Tuning a minibinder against a Luteimonas LprI family protein

The surface this binder covers is mostly helical, with a few loop residues alongside, and it mixes hydrophobic side chains with polar and charged ones. It belongs to a lysozyme inhibitor LprI family protein from Luteimonas. Every structure and outcome here is computed, and none comes from a measurement.

Target sequence: MTLRSLTLLVLALSAPAQAADPVVESDHGIDCTHPIGTMDTDLCLSDAFSRADQLLNDAYRQLLPRLDAQRRDGACSQCTSAQLVDAQRRWIAFRDADCGLAYAIAADGSGRNQARLDCMIDHTDSRTRRLRALDSEL

Starting binder, 87 residues: MEELFEEIVELVEKAEKMAKEGKPEEEIDKVLDEVFELLEKKGDKEVFEEIADYAHEGFEEYKFSPNKLAKELYIKLYLFIRKLLLQ

Backbone model:
């Protein structure tokens, strides 16, 4: 057995163990597979929502200037960033209201915060996919 | 117990007000350091459990808020208490 063989084994072992699902570990160092109470769970989901929100903001910031550029270049005569701004504001208001309903339905139980956070994450992931699909049409 | 809890809550409410006013995070963190010092010097398991519940309630208020300083205030408080409870 040579030092070169050990180096290859170390690289292989380290990569799979560190690719855990973001829900598994919070941004604040909580092991989300072994929460010690409802706040650990809520923090883990809040961190997952923050990551989903960042991905959405990235998709939004990428699409926004492309709409105006495509209109300016004559490739999309009716593309305006103002339409995306308005649609996004209305979508945020809808998401917050819809997930407020999810919270209200679960409000008498210990899972009410999880219900809202799951709803927020699901809507945000779906919106990101939608914006990326729209972007791909340009 | 009640006296220490009330003293801690008063300091956390001061830090929360600072976060709402947009004070620098460093100034807010100095107030939190006073809280952490009190917990280490005078706290016990009963106070730690009460402050953990208090931090959870505060986090609930701010978890979707654009005020990230207020949200992180209660997360930092909870994480400190969590560490003490796991010892």
């Amino acid at each position: 057995m040579t030092l070169r063989s050990l180096t290859l084994l170390v690289l292989a072992l380290s990569a799979p163990a560190q690719a855990a699902d973001p829900v598994v570990e919070s941004d604040h160092g909580i092991d989300c597979t072994h929460p010690i109470g409802t706040m650990d769970t809520d923090l883990c989901l809040s961190d997952a929502f923050s990551r989903a929100d960042q991905l959405l903001n990235d998709a939004y910031r990428q699409l926004l200037p492309r709409l105006d550029a495509q209109r300016r270049d004559g490739a999309c005569s009716q593309c305006t960033s103002a339409q995306l701004v308005d649609a996004q504001r209305r979508w945020i208001a809808f998401r917050d209201a819809d997930c407020g309903l999810a919270y209200a339905i679960a409000a008498d139980g210990s899972g009410r915060n999880q219900a809202r956070l799951d709803c927020m994450i699901d809507h945000t992931d779906s919106r990101t996919r939608r914006l990326r699909a729209l972007d791909s049409e340009l | 117990m009640e006296e220490l809890f009330e003293e801690i809550v008063e300091l956390v409410e001061k830090a929360e007000k600072m976060a709402k006013e947009g004070k620098p995070e460093e100034e807010i963190d100095k107030v939190l350091d006073e809280v952490f010092e009190l917990l280490e010097k005078k706290g016990d398991k009963e106070v730690f459990e009460e402050i953990a519940d208090y931090a959870h309630e505060g986090f609930e208020e701010y978890k979707f808020s654009p005020n990230k300083l207020a949200k992180e205030l209660y997360i930092k408080l909870y994480l400190f208490i969590r560490k003490l409870l796991l010892q």

The binder meets the target through helices 3 and 4 and the loop between them. Each trial mutates the baseline, meaning the best binder so far. Residues belong to the binder unless marked as the target's.

1. Problem: Phe59, on helix 3, lies against target Met39, Asp42, Leu43 and Ser46. What does Phe59His do? Solution: It is predicted to weaken binding. Histidine keeps only the Met39 contact, and Phe64 in the loop loses target Phe49, Leu117 and Met120. Despite some gains elsewhere, the smaller, more polar ring probably covers this patch less well.

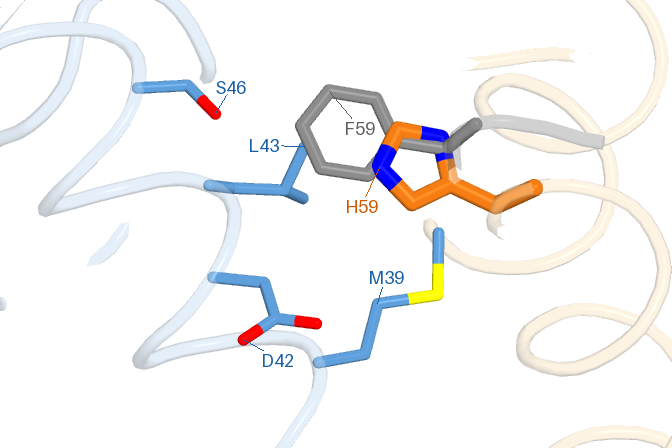
Phe59His beside target Met39, Asp42, Leu43 and Ser46, with the old side chain gray, the new one orange and target residues blue. Here and below, any dashes link polar atoms that lie close in one sampled model; the text goes by what most predictions agree on, which may be fewer bonds.

2. Problem: How does Phe59Leu fare on that same patch? Solution: It underperforms badly in silico. The binder can no longer be placed reliably, so there are no contacts to inspect. Hydrophobicity alone seems insufficient here.

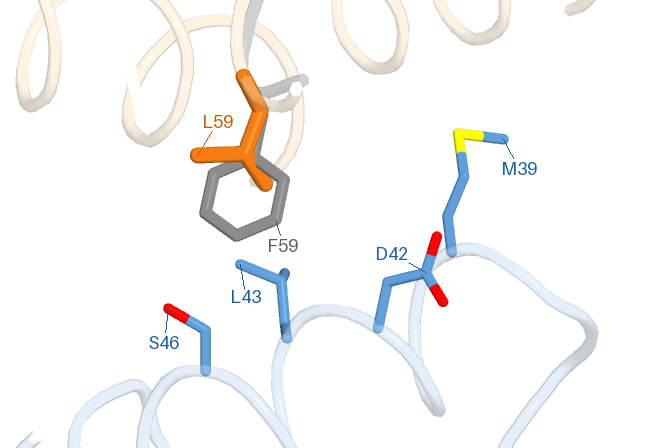
Phe59Leu with target Met39, Asp42, Leu43 and Ser46.

3. Problem: Arg82, on helix 4, touches target Ile30 and Ile36 and forms a salt bridge with target Asp40. What follows from Arg82Thr? Solution: Binding is predicted to weaken sharply, and no dependable arrangement of the complex emerges. Short, neutral threonine presumably supplies neither the reach nor the charge.

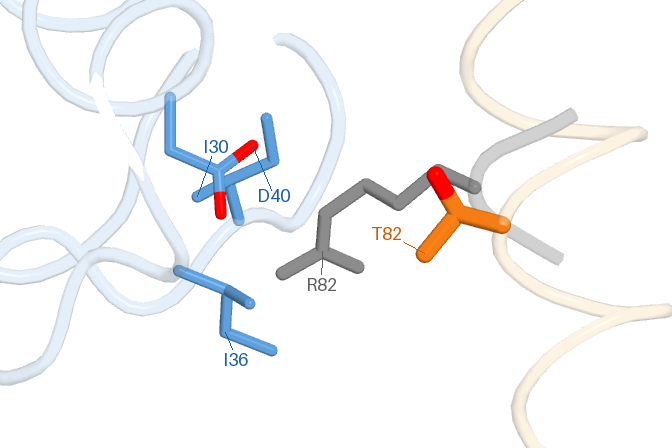
Arg82Thr with target Ile30, Ile36 and Asp40.

4. Problem: Tyr78, on helix 4, rests on target Met39 and hydrogen-bonds to target Asp40. What happens with Tyr78Phe? Solution: The mutation is predicted to be harmful. The ring still meets Met39, but the hydrogen bond disappears and Arg82 loses target Ile36. Only the hydroxyl is removed, which suggests that its bond matters.

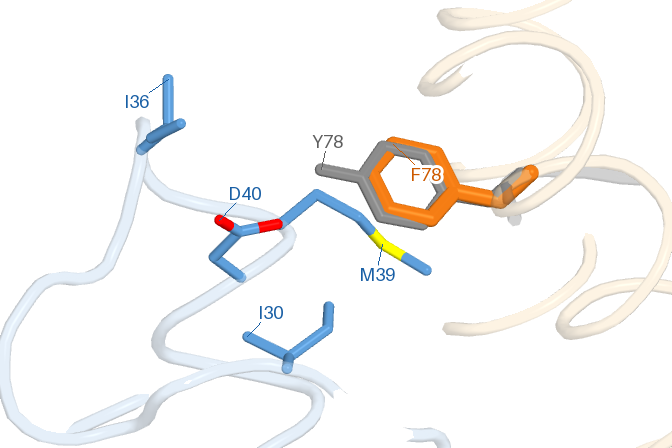
Tyr78Phe among target Ile30, Ile36, Met39 and Asp40.

5. Problem: Ile75, on helix 4, sits against target His28 and Leu43. How does Ile75Tyr compare? Solution: It underperforms in silico. Tyrosine keeps Leu43 but loses His28, the binder shifts, and Phe59 parts from target Asp42 and Ser46. The ring may be too bulky for the original fit.

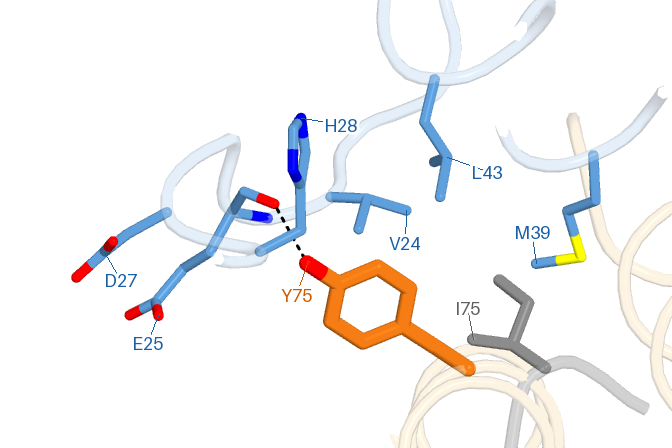
Ile75Tyr with nearby target residues, including His28, Met39 and Leu43.

6. Problem: What if Arg82Phe replaces the arginine beside target Ile30, Ile36 and Asp40? Solution: This is predicted to be very harmful, and the binder's placement becomes uncertain. A ring might suit the isoleucines, but it cannot pair with the aspartate, which is a likely part of the cost.

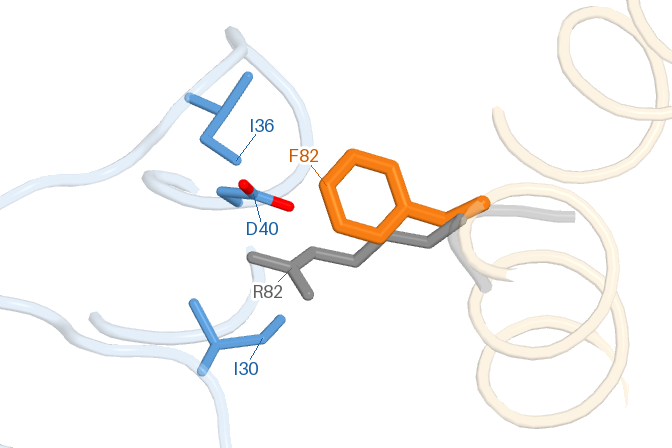
Arg82Phe with target Ile30, Ile36 and Asp40.

7. Problem: Glu72, on helix 4, touches and hydrogen-bonds to target His28. What is the effect of Glu72Gln? Solution: It is predicted to be harmless, but brings no gain and is not kept. Glutamine makes no lasting target contact, so the original bond appears dispensable.

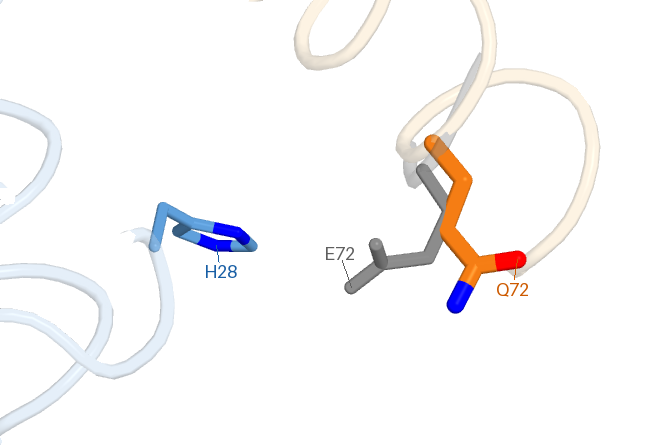
Glu72Gln near target His28.

8. Problem: What does Phe59Trp do where phenylalanine meets target Met39, Asp42, Leu43 and Ser46? Solution: It is predicted to strengthen binding and becomes the baseline. Tryptophan trades Ser46 for target Asn113 and retains the rest. Elsewhere, Glu60 gains a salt bridge with target Arg112 and Tyr78 reaches target Leu43, while Lys71 loses its bond to target Ser46 and Lys63 comes near target Arg116. The larger ring probably helps by spanning more of the site.

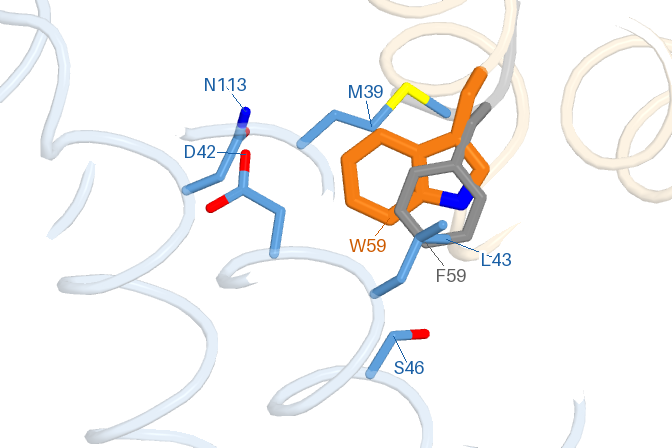
Phe59Trp with target Met39, Asp42, Leu43, Ser46 and Asn113.

9. Problem: Leu86, near the end of helix 4, touches target Ile36. Does Leu86Phe change anything? Solution: Predicted binding is about the same, so leucine stays. Phenylalanine meets the same isoleucine, and either hydrophobic side chain seems adequate.

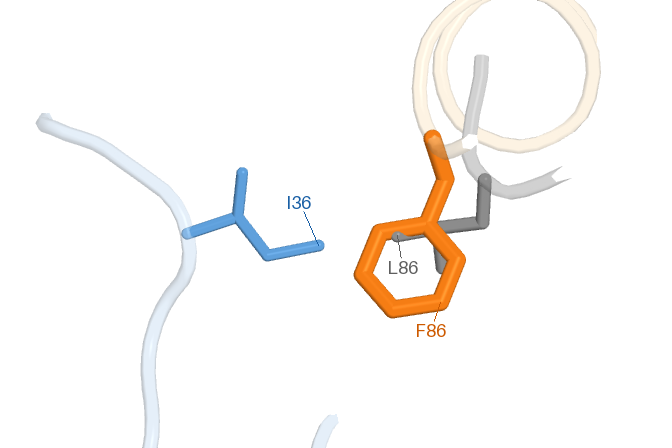
Leu86Phe beside target Ile36.

10. Problem: Phe5, on helix 1, has no persistent contact with the target. What comes of Phe5Ala? Solution: It roughly matches the baseline in silico and is not carried forward. Alanine makes no stable contact either, as fits a position outside the interface.

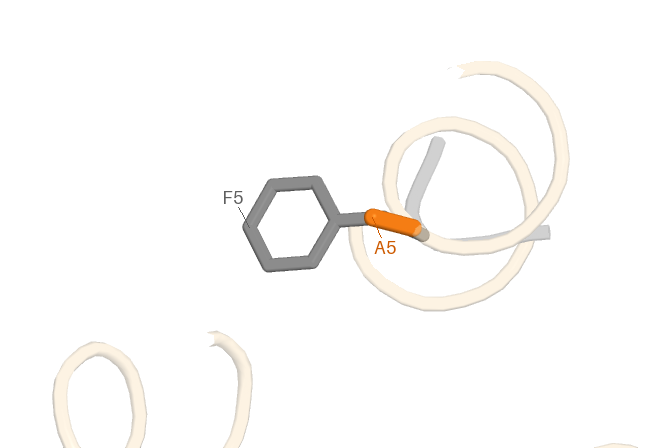
Phe5Ala, with no target residue close enough to draw.

11. Problem: His56, on helix 3, lies against target Thr38 and Met39 and hydrogen-bonds to target Asp42. How does His56Asn fare? Solution: It is predicted to weaken binding greatly. Asparagine only grazes Thr38 and Met39 and misses the bond to Asp42, although Trp59 picks one up. Histidine probably offers a combination of ring surface and reach that the small amide lacks.

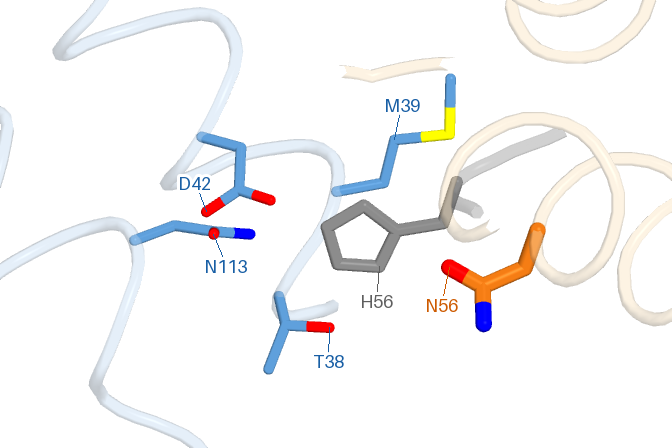
His56Asn with target Thr38, Met39, Asp42 and Asn113.

12. Problem: Trp59 contacts target Met39, Asp42, Leu43 and Asn113. What about Trp59Tyr? Solution: In silico, it underperforms the baseline. Tyrosine holds Met39 and Leu43 but loses Asp42 and Asn113, suggesting that a single ring cannot cover as much of this surface.

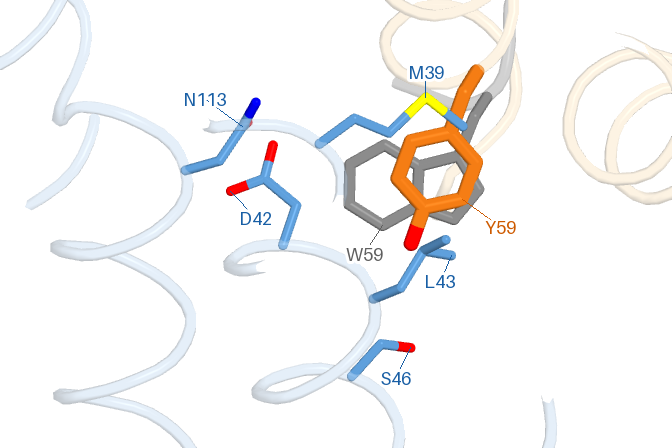
Trp59Tyr with target Met39, Asp42, Leu43, Ser46 and Asn113.

13. Problem: Arg82 now touches target Ile36 and pairs with target Asp40. What does Arg82Lys do? Solution: The swap is predicted to be harmful. Lysine preserves both contacts, salt bridge included, so these do not explain the result. Arginine's flat guanidinium group may engage the carboxylate with better geometry.

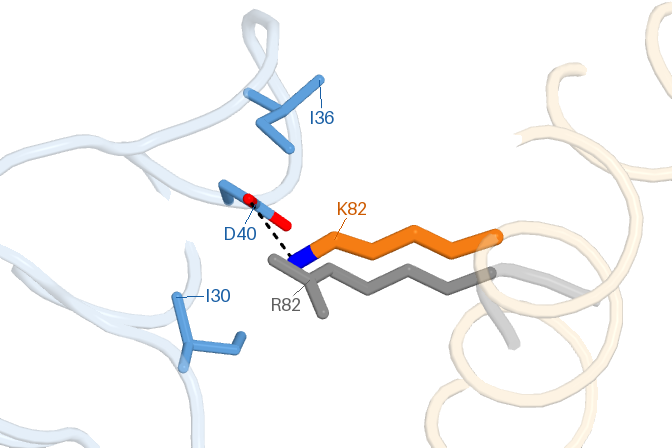
Arg82Lys with target Ile30, Ile36 and Asp40.

14. Problem: Glu60, on helix 3, hydrogen-bonds to target Tyr103, forms a salt bridge with target Arg112 and touches target Asn113. What follows from Glu60Tyr? Solution: It underperforms by a wide margin in silico. Tyrosine keeps the hydrogen bond and lies against Tyr103 and Asn113, but cannot form the salt bridge. Glu57 pairs with target Arg112 instead, without rescuing the design. Lost charge and added bulk may both contribute.

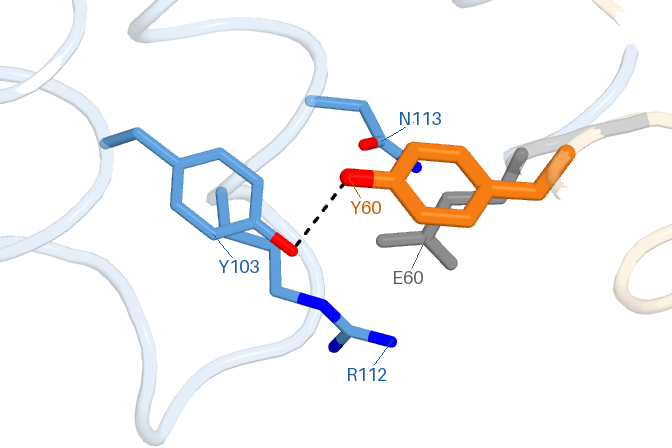
Glu60Tyr with target Tyr103, Arg112 and Asn113.

15. Problem: How does Glu60Gln fare where glutamate meets target Tyr103, Arg112 and Asn113? Solution: Binding is predicted to weaken. Glutamine still touches Asn113, but loses the Tyr103 bond and offers Arg112 only a hydrogen bond. Since the two side chains are similar in size, the negative charge is probably what counts.

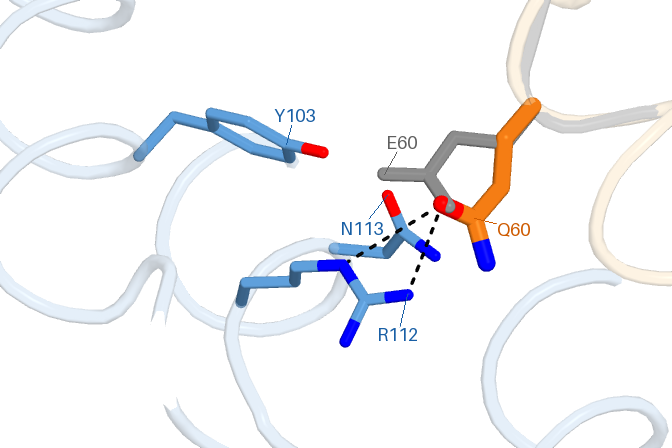
Glu60Gln with target Tyr103, Arg112 and Asn113, the old binder laid onto the new pose.

16. Problem: Lys63, on helix 3, touches and hydrogen-bonds to target Asn113, close to target Arg116. What is the effect of Lys63Gln? Solution: It outperforms the baseline in silico and is carried forward alongside Trp59. Glutamine retains the hydrogen bond without putting a positive charge beside the arginine, which likely relieves repulsion.

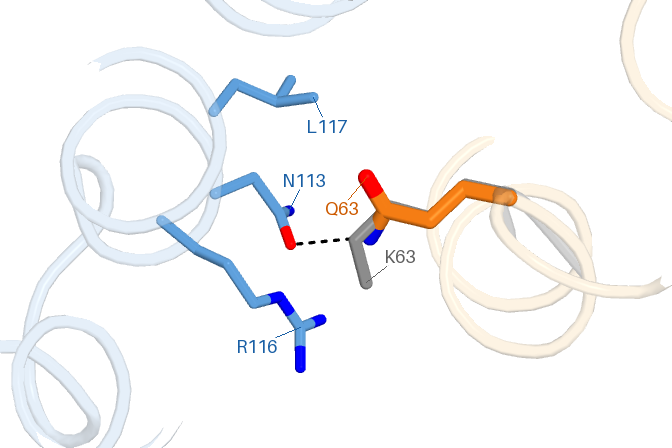
Lys63Gln with target Asn113, Arg116 and Leu117.

17. Problem: What happens when Trp59Lys replaces the ring against target Met39, Asp42, Leu43 and Asn113? Solution: The mutation is predicted to be harmful. Lysine gains a salt bridge with Asp42 and a hydrogen bond to target Ser46, but gives up Leu43 and Asn113. Gln63 also switches its bond from target Asn113 to Ser46. The new polar contacts apparently do not make up for the lost coverage.

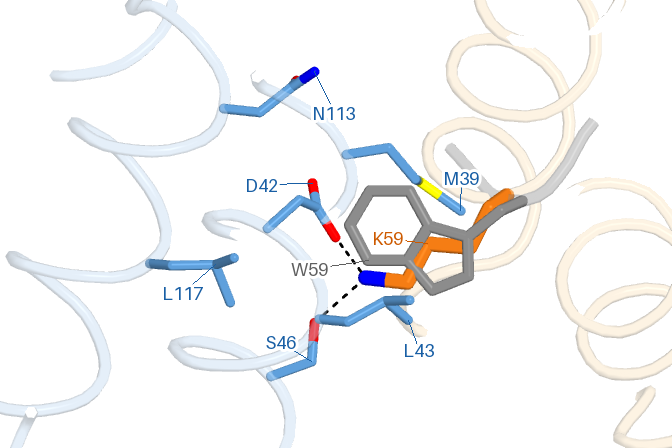
Trp59Lys with target Met39, Asp42, Leu43, Ser46, Asn113 and Leu117.

The best design carries Phe59Trp and Lys63Gln. It far outperforms the starting binder in silico, and its interface is modelled with confidence.

Final sequence: MEELFEEIVELVEKAEKMAKEGKPEEEIDKVLDEVFELLEKKGDKEVFEEIADYAHEGWEEYQFSPNKLAKELYIKLYLFIRKLLLQ

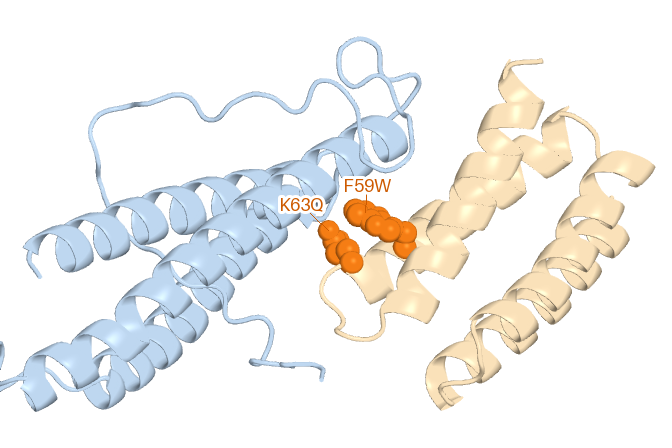
The final complex, with the target pale blue, the binder pale orange and the side chains that differ from the start as orange spheres.

What does this target want from a binder? On helix 3, the predictions favor histidine at 56 against target Thr38, Met39 and Asp42, and a broad tryptophan at 59 spanning from target Met39 and Leu43 to Asn113. They also favor a negative glutamate at 60 for target Arg112, and a neutral hydrogen-bonding glutamine at 63 near target Arg116.

On helix 4, they favor a compact isoleucine at 75, with the Tyr78 hydroxyl and Arg82 both engaging target Asp40. Phe64 and Leu79 add hydrophobic contacts in the model, though neither is tested, while positions 5, 72 and 86 tolerate the one mutation tried at each. The predictions argue against shrinking 56 or 59, removing the charge at 60, leaving a positive charge at 63, putting a bulky ring at 75, dropping the hydroxyl at 78, or replacing Arg82, even with lysine.